Engineer: The target is the epsilon subunit of a bacterial F0F1 ATP synthase: MSHAKAANLHLTFSTPAGSVFDDRVEAVFCKALDGHMALYKGHAPLLSVLSKGLLRLMLPGKDEPVIYETHEGILSVRPHKVKIFSTHAVLFDEDTVTDPHPSTYVW

The starting minibinder is: EEEEEEEREEEEEVRRYFSALSDLVAEVLLENPDSLTARSIDFLIEILEDWEEEIESEPNKEINGEFVATLKAMIAALRRLLRRKLRALRRRR

This is the structural model for those sequences.
Amino acid sequence: MSHAKAANLHLTFSTPAGSVFDDRVEAVFCKALDGHMALYKGHAPLLSVLSKGLLRLMLPGKDEPVIYETHEGILSVRPHKVKIFSTHAVLFDEDTVTDPHPSTYVW
Amino acid sequence: EEEEEEEREEEEEVRRYFSALSDLVAEVLLENPDSLTARSIDFLIEILEDWEEEIESEPNKEINGEFVATLKAMIAALRRLLRRKLRALRRRR
Repeated sequence: MSHAKAANLHLTFSTPAGSVFDDRVEAVFCKALDGHMALYKGHAPLLSVLSKGLLRLMLPGKDEPVIYETHEGILSVRPHKVKIFSTHAVLFDEDTVTDPHPSTYVW
Repeated sequence: EEEEEEEREEEEEVRRYFSALSDLVAEVLLENPDSLTARSIDFLIEILEDWEEEIESEPNKEINGEFVATLKAMIAALRRLLRRKLRALRRRR
């Protein structure tokens, strides 16, 4: 239990306006320049460009993801840390979406 | 041979990502400088320094030198903007 929490992945996510998210996550699902990505702890170092779309955060102990709608951004991945900067982020609520983008249901 | 082809593909991918990064930072610096908070500027600098560090880990590639120089210029521009914002905040009080 405590070891799993200490080994969790940390996400820091910001926009020009400030910090959007800064906490532990179990996984990050996003769309990068080359396609969709799933980021877990232990992922090898990776630099990429975040594509406009949905950023899904799987939180420890939660069944429902936290979802942001983002614009293009920058993605820096390390085994225990993900850093994201995007020009825009709005919290996304699936219950209020009348025409969800098909890519949001890939998982 | 396959390792060299894979390295060439990685270099092409880095160049593509660097071009997209450069466009994004230019958009932030040129189109929305007033919307940037000091904390978001610091965070963006941190990310660009992560890119610089990763690229510098392979210093014998000529193309990496161009990317590092450009990253340094972007970081310097962001640091100048940060200083202006901090000064403006102190004056407005």

Analyst: All structures and binding effects here are computed, not measured, and may be mistaken.

Engineer: What does Ser40→Thr + Trp51→Met do to the binder?

Analyst: Predicted binding is reduced. Ser40 hydrogen-bonds to the backbone of target Pro16, and Trp51 rests against target Leu47 and Ser48. The variant has no reliable placement, so either the added methyl or the lost ring could be responsible.

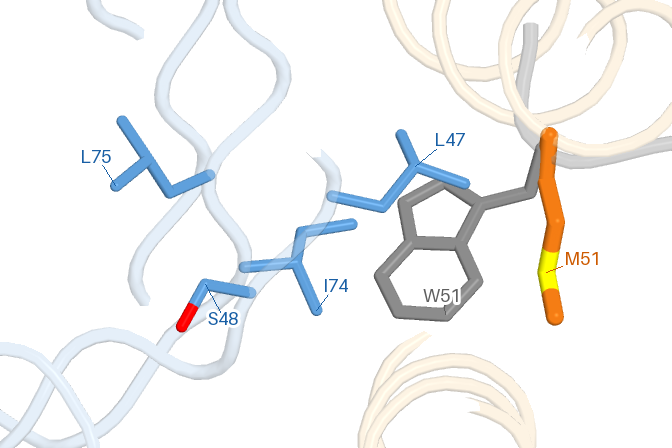
Trp51→Met near target Leu47, Ser48, Ile74 and Leu75, with the old side chain gray, the new one orange and target residues blue. Dashes in these pictures mark polar contacts in a single prediction; the text goes by what most predictions agree on, which may be fewer bonds.

Engineer: And Arg16→Gln + Ala20→Asn + Glu46→Gln?

Analyst: The predicted effect is negative, and the pose becomes uncertain. The mutations remove the charges that pair with target Asp34 and Lys83, and put a polar amide where Ala20 meets the nonpolar target Val49. Any of these might contribute.

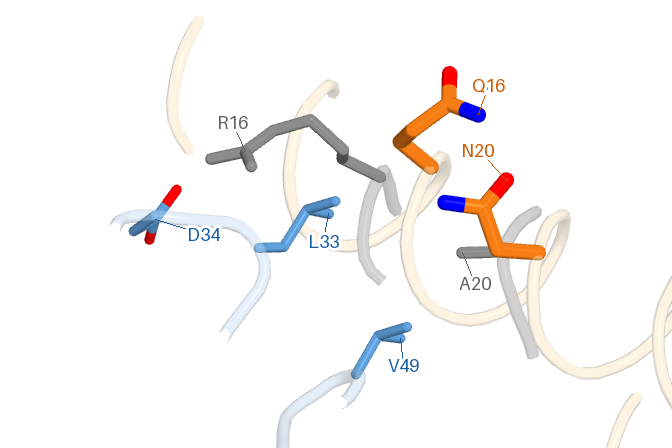
Ala20→Asn and Arg16→Gln, overlaid on the earlier pose, with target Leu33, Asp34 and Val49.

Engineer: How about Ile47→Gln + Glu54→Ser?

Analyst: Predicted binding is about unchanged, though in a different pose. Ile47 lies against target Ile74, Lys83 and Phe85, whereas glutamine only grazes target Glu72. Ser54 gives up glutamate's contacts with target Leu47 and Arg78. The tie says little about what the original pose tolerates, and the starting sequence remains the working design.

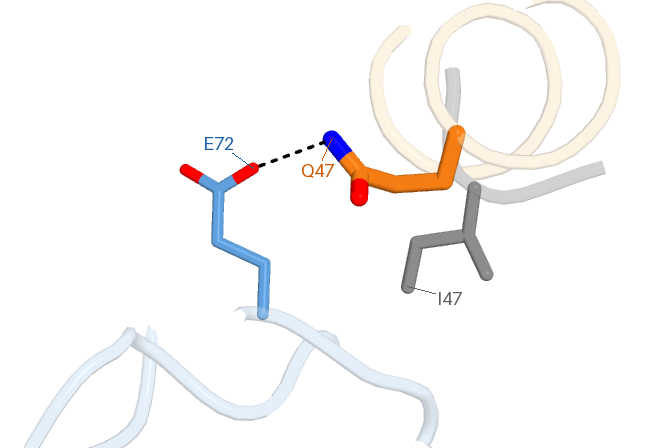
Ile47→Gln near target Glu72, with the old binder superimposed on the new pose.

Engineer: What happens with Leu44→Arg + Ile47→Leu?

Analyst: The pair is predicted to be harmful, leaving no dependable pose. Both original residues touch target Phe85 from the second helix. A charge beside that ring may be costly, although leucine's different branching could also matter.

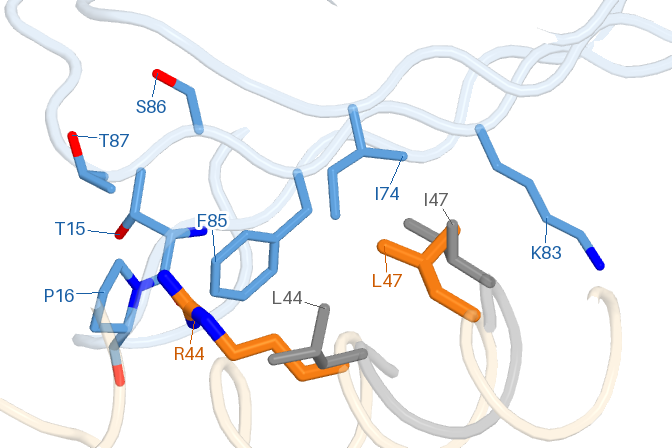
Ile47→Leu and Leu44→Arg, overlaid on the earlier pose, near target Pro16, Ile74, Lys83 and Phe85.

Engineer: Next is Glu1→Pro + Glu54→Ile.

Analyst: Predicted affinity increases greatly, and this becomes the working design. Position 54 trades its salt bridge with target Arg78 for contact with target Pro45, while still touching target Leu47. That nonpolar patch plausibly suits isoleucine better. Elsewhere, binder Val28, Leu44 and Ile47 newly reach target Phe85, Ile74 and Ile84, respectively. Position 1 makes no lasting contact, but its share isn't tested separately.

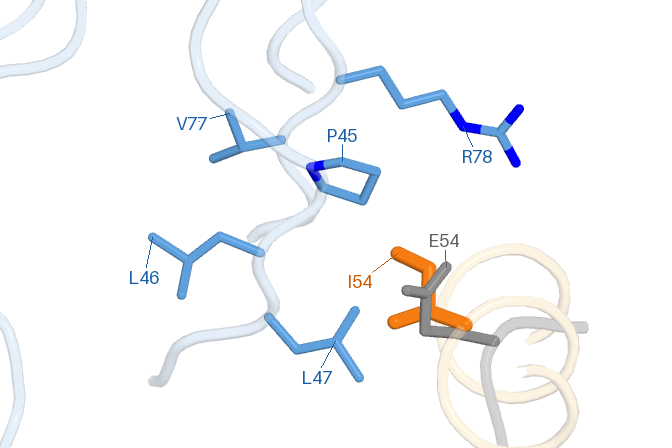
Glu54→Ile with target Pro45, Leu46, Leu47, Val77 and Arg78.

Engineer: What about Glu13→Arg + Leu21→Met on top of that?

Analyst: Predicted binding is improved, so both carry forward. Glu13 sits close to the like-charged target Asp34, and arginine turns that repulsion into a salt bridge. This seems the likelier cause, since Met21 touches target Ile74 just as leucine does.

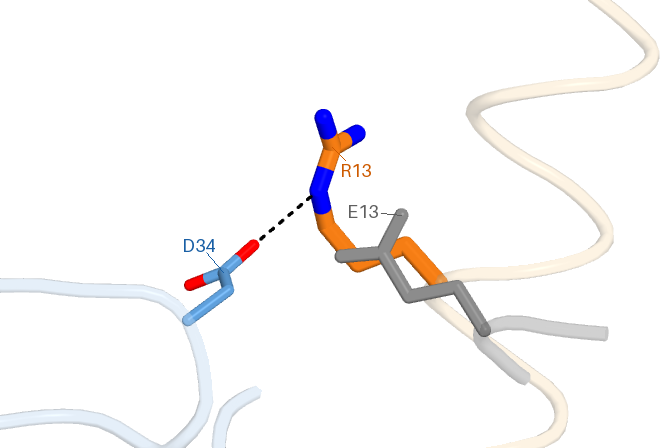
Glu13→Arg beside target Asp34.

Engineer: And Arg16→Gln + Val28→Ala?

Analyst: Predicted affinity decreases sharply. Gln16 loses the salt bridge to target Asp34 and merely brushes target Leu33, while Ala28 hardly reaches target Phe85, which valine contacts. A charge pair and a nonpolar contact go together, so their costs can't be separated.

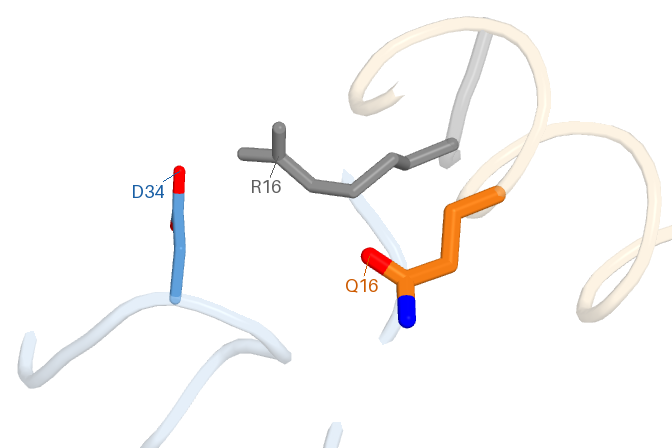
Arg16→Gln beside target Asp34.

Engineer: How does Glu27→Arg + Leu44→Ile fare?

Analyst: The predicted effect is positive, and both join the working design. Glu27 has no regular partner, but arginine pairs with target Glu72, so a positive charge may suit this acidic spot. Ile44 keeps target Phe85 and releases target Ile74, while binder Ile47 gains target Leu75. That repacking could also help.

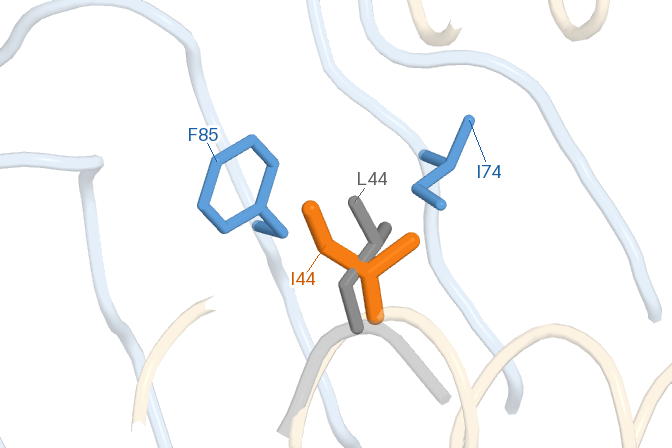
Leu44→Ile with target Ile74 and Phe85.

Engineer: What follows from Ile47→Ala + Asp50→Met?

Analyst: They are predicted to diminish binding severely, and no trustworthy pose remains. Ile47 nestles among target Ile74, Leu75, Lys83, Ile84 and Phe85, a space alanine probably can't fill. Asp50 hydrogen-bonds to target Ser76 and pairs with target Arg78 and Lys83, roles for which uncharged methionine is poorly equipped.

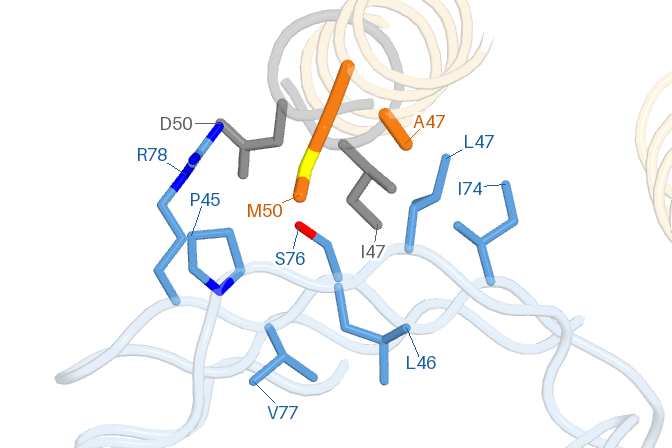
Asp50→Met and Ile47→Ala near target Leu47, Ile74, Ser76 and Arg78.

Engineer: And Tyr17→Trp + Arg27→Thr?

Analyst: Predicted binding is greatly reduced. Tryptophan keeps tyrosine's hydrogen bond to target Asp34 and its contacts with target Leu33 and Leu47, but loses target Ser48 and Val49. Thr27 gives up the salt bridge to target Glu72. The larger ring may fit awkwardly, the charge may be missed, or both.

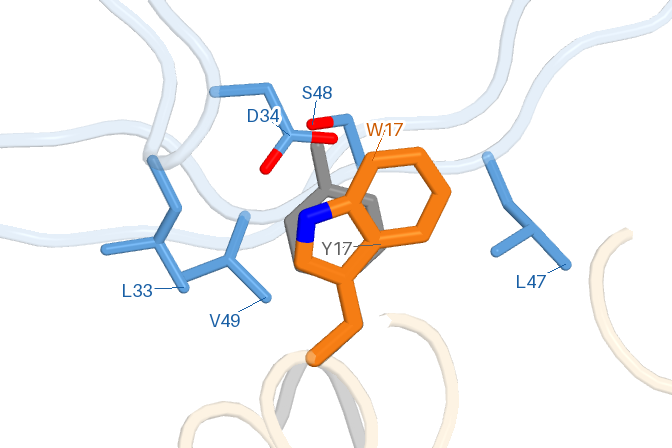
Tyr17→Trp with target Leu33, Asp34, Leu47, Ser48 and Val49.

Engineer: What of Asn32→Pro + Ser35→Glu + Phe43→Leu?

Analyst: Together they are predicted to boost binding, and the working design takes all three. Leu43 keeps phenylalanine's contacts with target Thr12, Ser14 and Lys83 but lets go of target Ile84 and Phe85. Binder Ser40 now reaches that Phe85, and binder Thr37 adds a hydrogen bond to the backbone of target Pro16. Pro32 stays off the target and Glu35, like serine, only skims it. The smaller leucine or a stiffer loop may let this region settle closer.

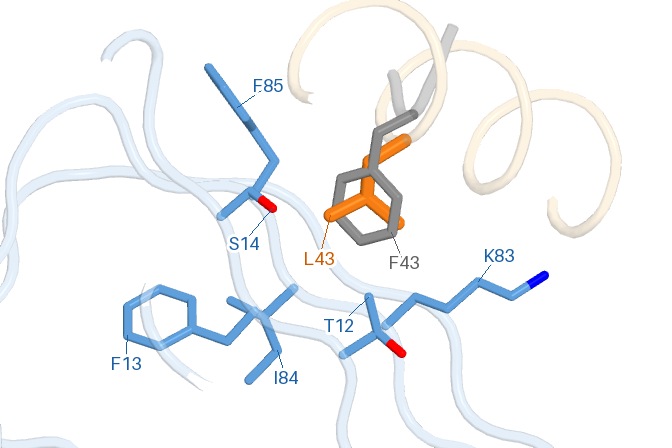
Phe43→Leu with target Thr12, Phe13, Ser14, Lys83, Ile84 and Phe85.

Engineer: Now consider Tyr17→Ala + Thr37→Val + Trp51→Ala.

Analyst: The predicted effect is strongly negative. Ala17 loses the hydrogen bond to target Asp34, and Val37 loses threonine's hydrogen bonds to target Pro16. Of tryptophan's partners, Ala51 keeps only target Leu47, dropping Ser48, Ile74 and the hydrogen bond to Leu75's backbone. Separate parts of the interface change at once, so no single mutation can be blamed.

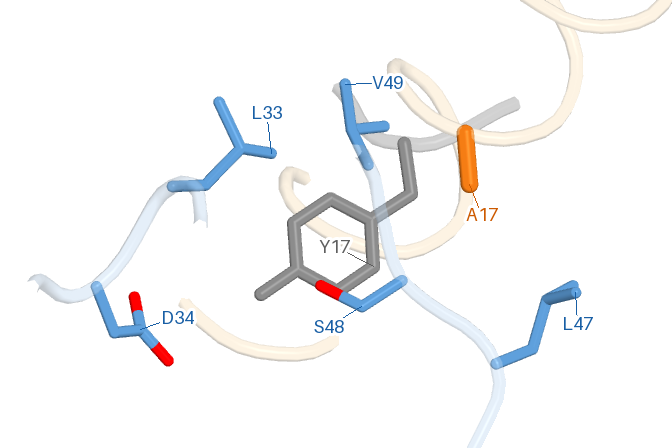
Tyr17→Ala with target Leu33, Asp34, Leu47, Ser48 and Val49.

Engineer: What about Tyr17→Ala + Ala20→Gly?

Analyst: That is predicted to be harmless, without offering a gain. Ala17 only brushes target Leu33, Leu47 and Val49, Gly20 pulls away from that Val49, and binder Arg16 loses its salt bridge to target Asp34. These contacts appear dispensable here, which points toward Thr37 or Trp51 in the previous variant.

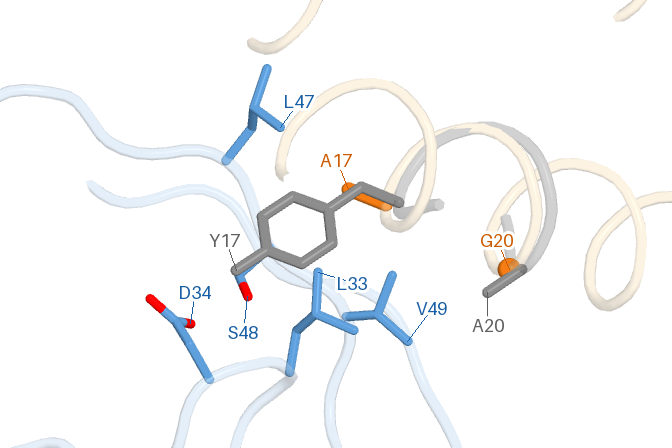
Tyr17→Ala and Ala20→Gly with target Leu33, Asp34, Leu47, Ser48 and Val49.

Engineer: And Thr37→Val + Val68→Ile?

Analyst: Predicted affinity decreases steeply. Valine resembles threonine in shape but lacks its hydroxyl, and the position loses its hydrogen bonds to target Pro16 and its contacts with target Ala17 and Gly18. Binder Leu24 also shifts from target Glu72, Phe85 and Thr87 to Ile74. Position 68 is off the interface, so the missing hydroxyl is the likelier cause.

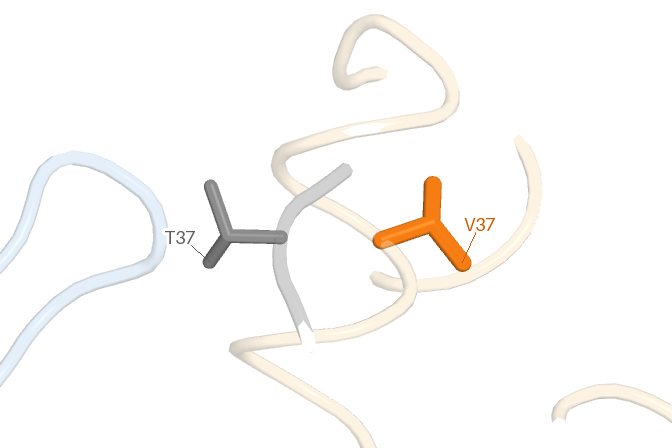
Thr37→Val, with the old binder superimposed on the new pose and no target residue near enough to draw.

Engineer: How does Tyr17→Ala + Met74→Val compare?

Analyst: Predicted binding is essentially unchanged, so the working design stands. Binder position 74, in the fourth helix, has no lasting target contact either way. Ala17 again sheds most of tyrosine's contacts, suggesting that the ring adds little overall.

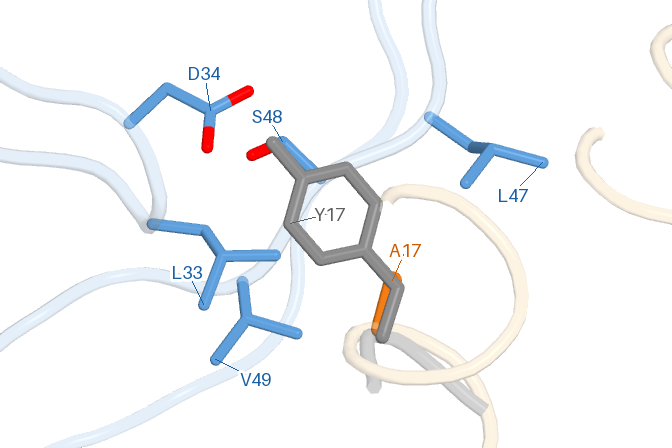
Tyr17→Ala near target Leu33, Asp34, Leu47, Ser48 and Val49.

Engineer: What does Val28→His + Arg39→Tyr + Leu43→Val do?

Analyst: It is predicted to be very harmful. His28 touches target Thr87 instead of Phe85. Tyr39 exchanges a salt bridge with target Asp22 for a hydrogen bond to target Ser14. Val43 gains target Phe85 but loses Thr12 and Lys83, and binder Glu46 loses its salt bridge to that lysine. The new contacts apparently fail to compensate.

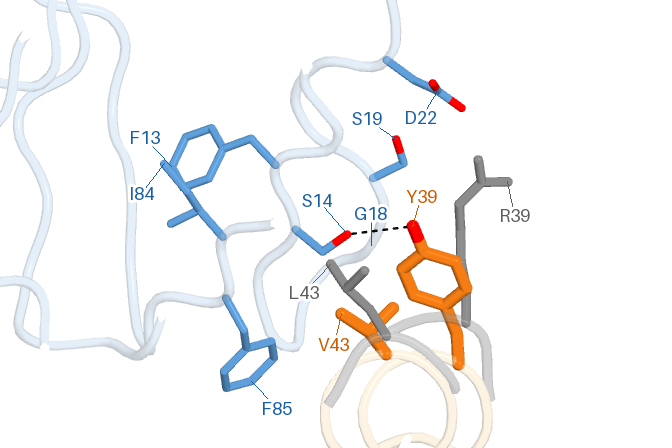
Leu43→Val and Arg39→Tyr near target Ser14, Gly18, Ser19, Asp22 and Phe85.

Engineer: And Tyr17→Ala + Ile63→Leu + Arg84→Glu?

Analyst: The predicted effect is neutral. Binder positions 63 and 84 stay clear of the target. As tyrosine's contacts fade, binder Arg16 and Phe18 reach target Leu33 and Leu47, respectively, perhaps making up some of the loss.

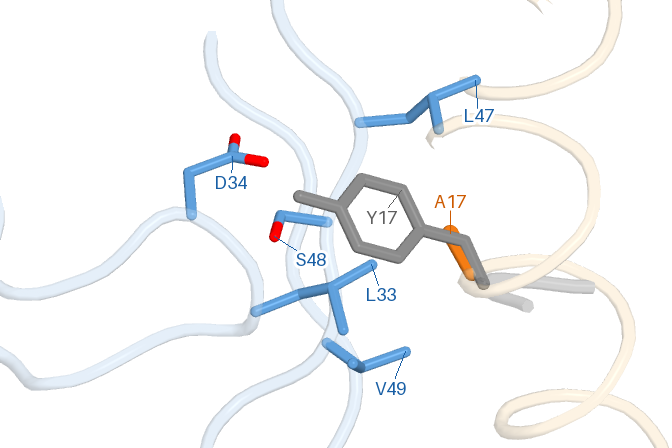
Tyr17→Ala beside target Leu33, Asp34, Leu47, Ser48 and Val49.

Engineer: What about Ala20→Gly + Ala76→Arg?

Analyst: Predicted affinity stays about level, and neither is kept. Glycine only grazes target Val49, and binder position 76 remains off the interface. Alanine's methyl contact seems to be worth little.

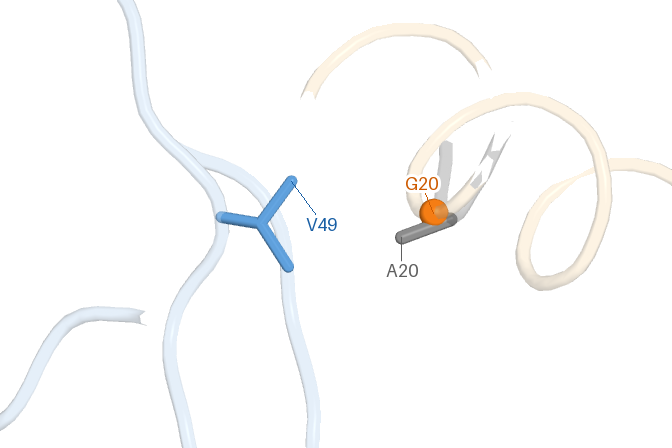
Ala20→Gly beside target Val49.

Engineer: And Ile47→Glu + Glu58→Asp?

Analyst: Predicted binding is drastically reduced, with no credible pose. Glu58 has no regular target partner, so suspicion falls on position 47. A carboxylate among target Ile74, Leu75, Ile84 and Phe85 would probably be costly to bury, even with target Lys83 nearby.

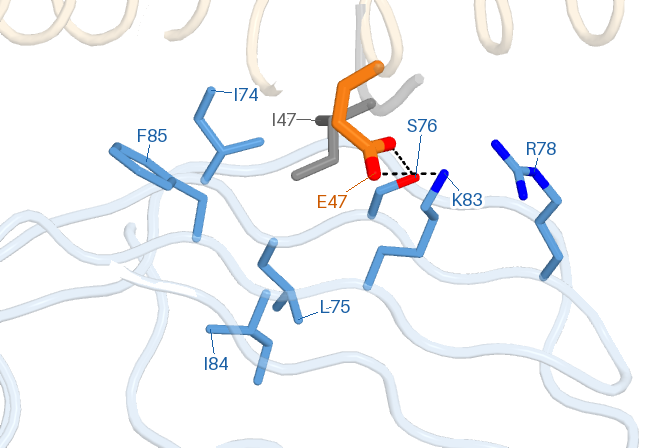
Ile47→Glu with target Ile74, Leu75, Ser76, Arg78, Lys83, Ile84 and Phe85.

Engineer: Which design comes out best?

Analyst: The working design reached with Asn32→Pro + Ser35→Glu + Phe43→Leu. It also carries Glu1→Pro + Glu54→Ile, Glu13→Arg + Leu21→Met and Glu27→Arg + Leu44→Ile. Its modelled interface is confident, and its predicted binding is far better than at the start.

Its sequence is: PEEEEEEREEEERVRRYFSAMSDLVARVLLEPPDELTARSIDLIIEILEDWEEIIESEPNKEINGEFVATLKAMIAALRRLLRRKLRALRRRR

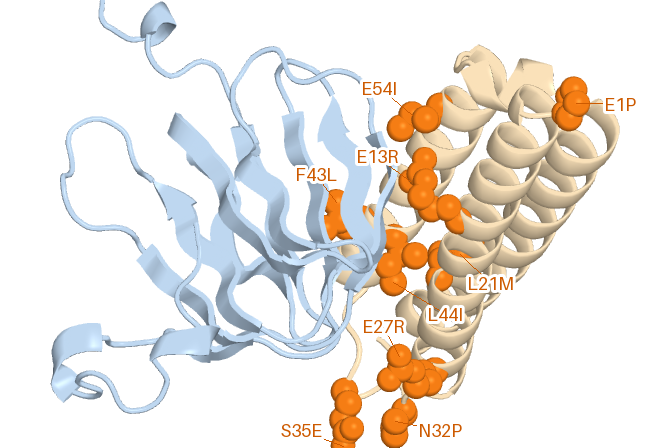
The final complex, with the target pale blue, the binder pale orange and side chains that differ from the start as orange spheres.

Engineer: So what does this target want from a binder?

Analyst: The predictions favor nonpolar side chains over the target's strands: binder Met21, Leu24, Val28, Ile44 and Ile47 around target Ile74 and Phe85, Leu43 beside target Thr12 and Ser14, and Trp51 and Ile54 over target Leu47. They also favor small hydroxyl-bearing residues, binder Thr37 and Ser40, bonding to the backbone of target Pro16.

Around these, they favor complementary charges: binder Arg13 facing target Asp34, Arg39 facing target Asp22, and Glu46, Asp50 and Glu53 facing target Lys83 and Arg78. Binder Arg27 may help near target Glu72, though that salt bridge comes and goes. Binder Tyr17 and Ala20 can shrink at little predicted cost.

The predictions argue against charges at binder positions 44 and 47, an acid facing target Asp34, removing Thr37's hydroxyl, and replacing Val28 or Trp51. Because the mutations come in groups, each single-position preference remains an inference.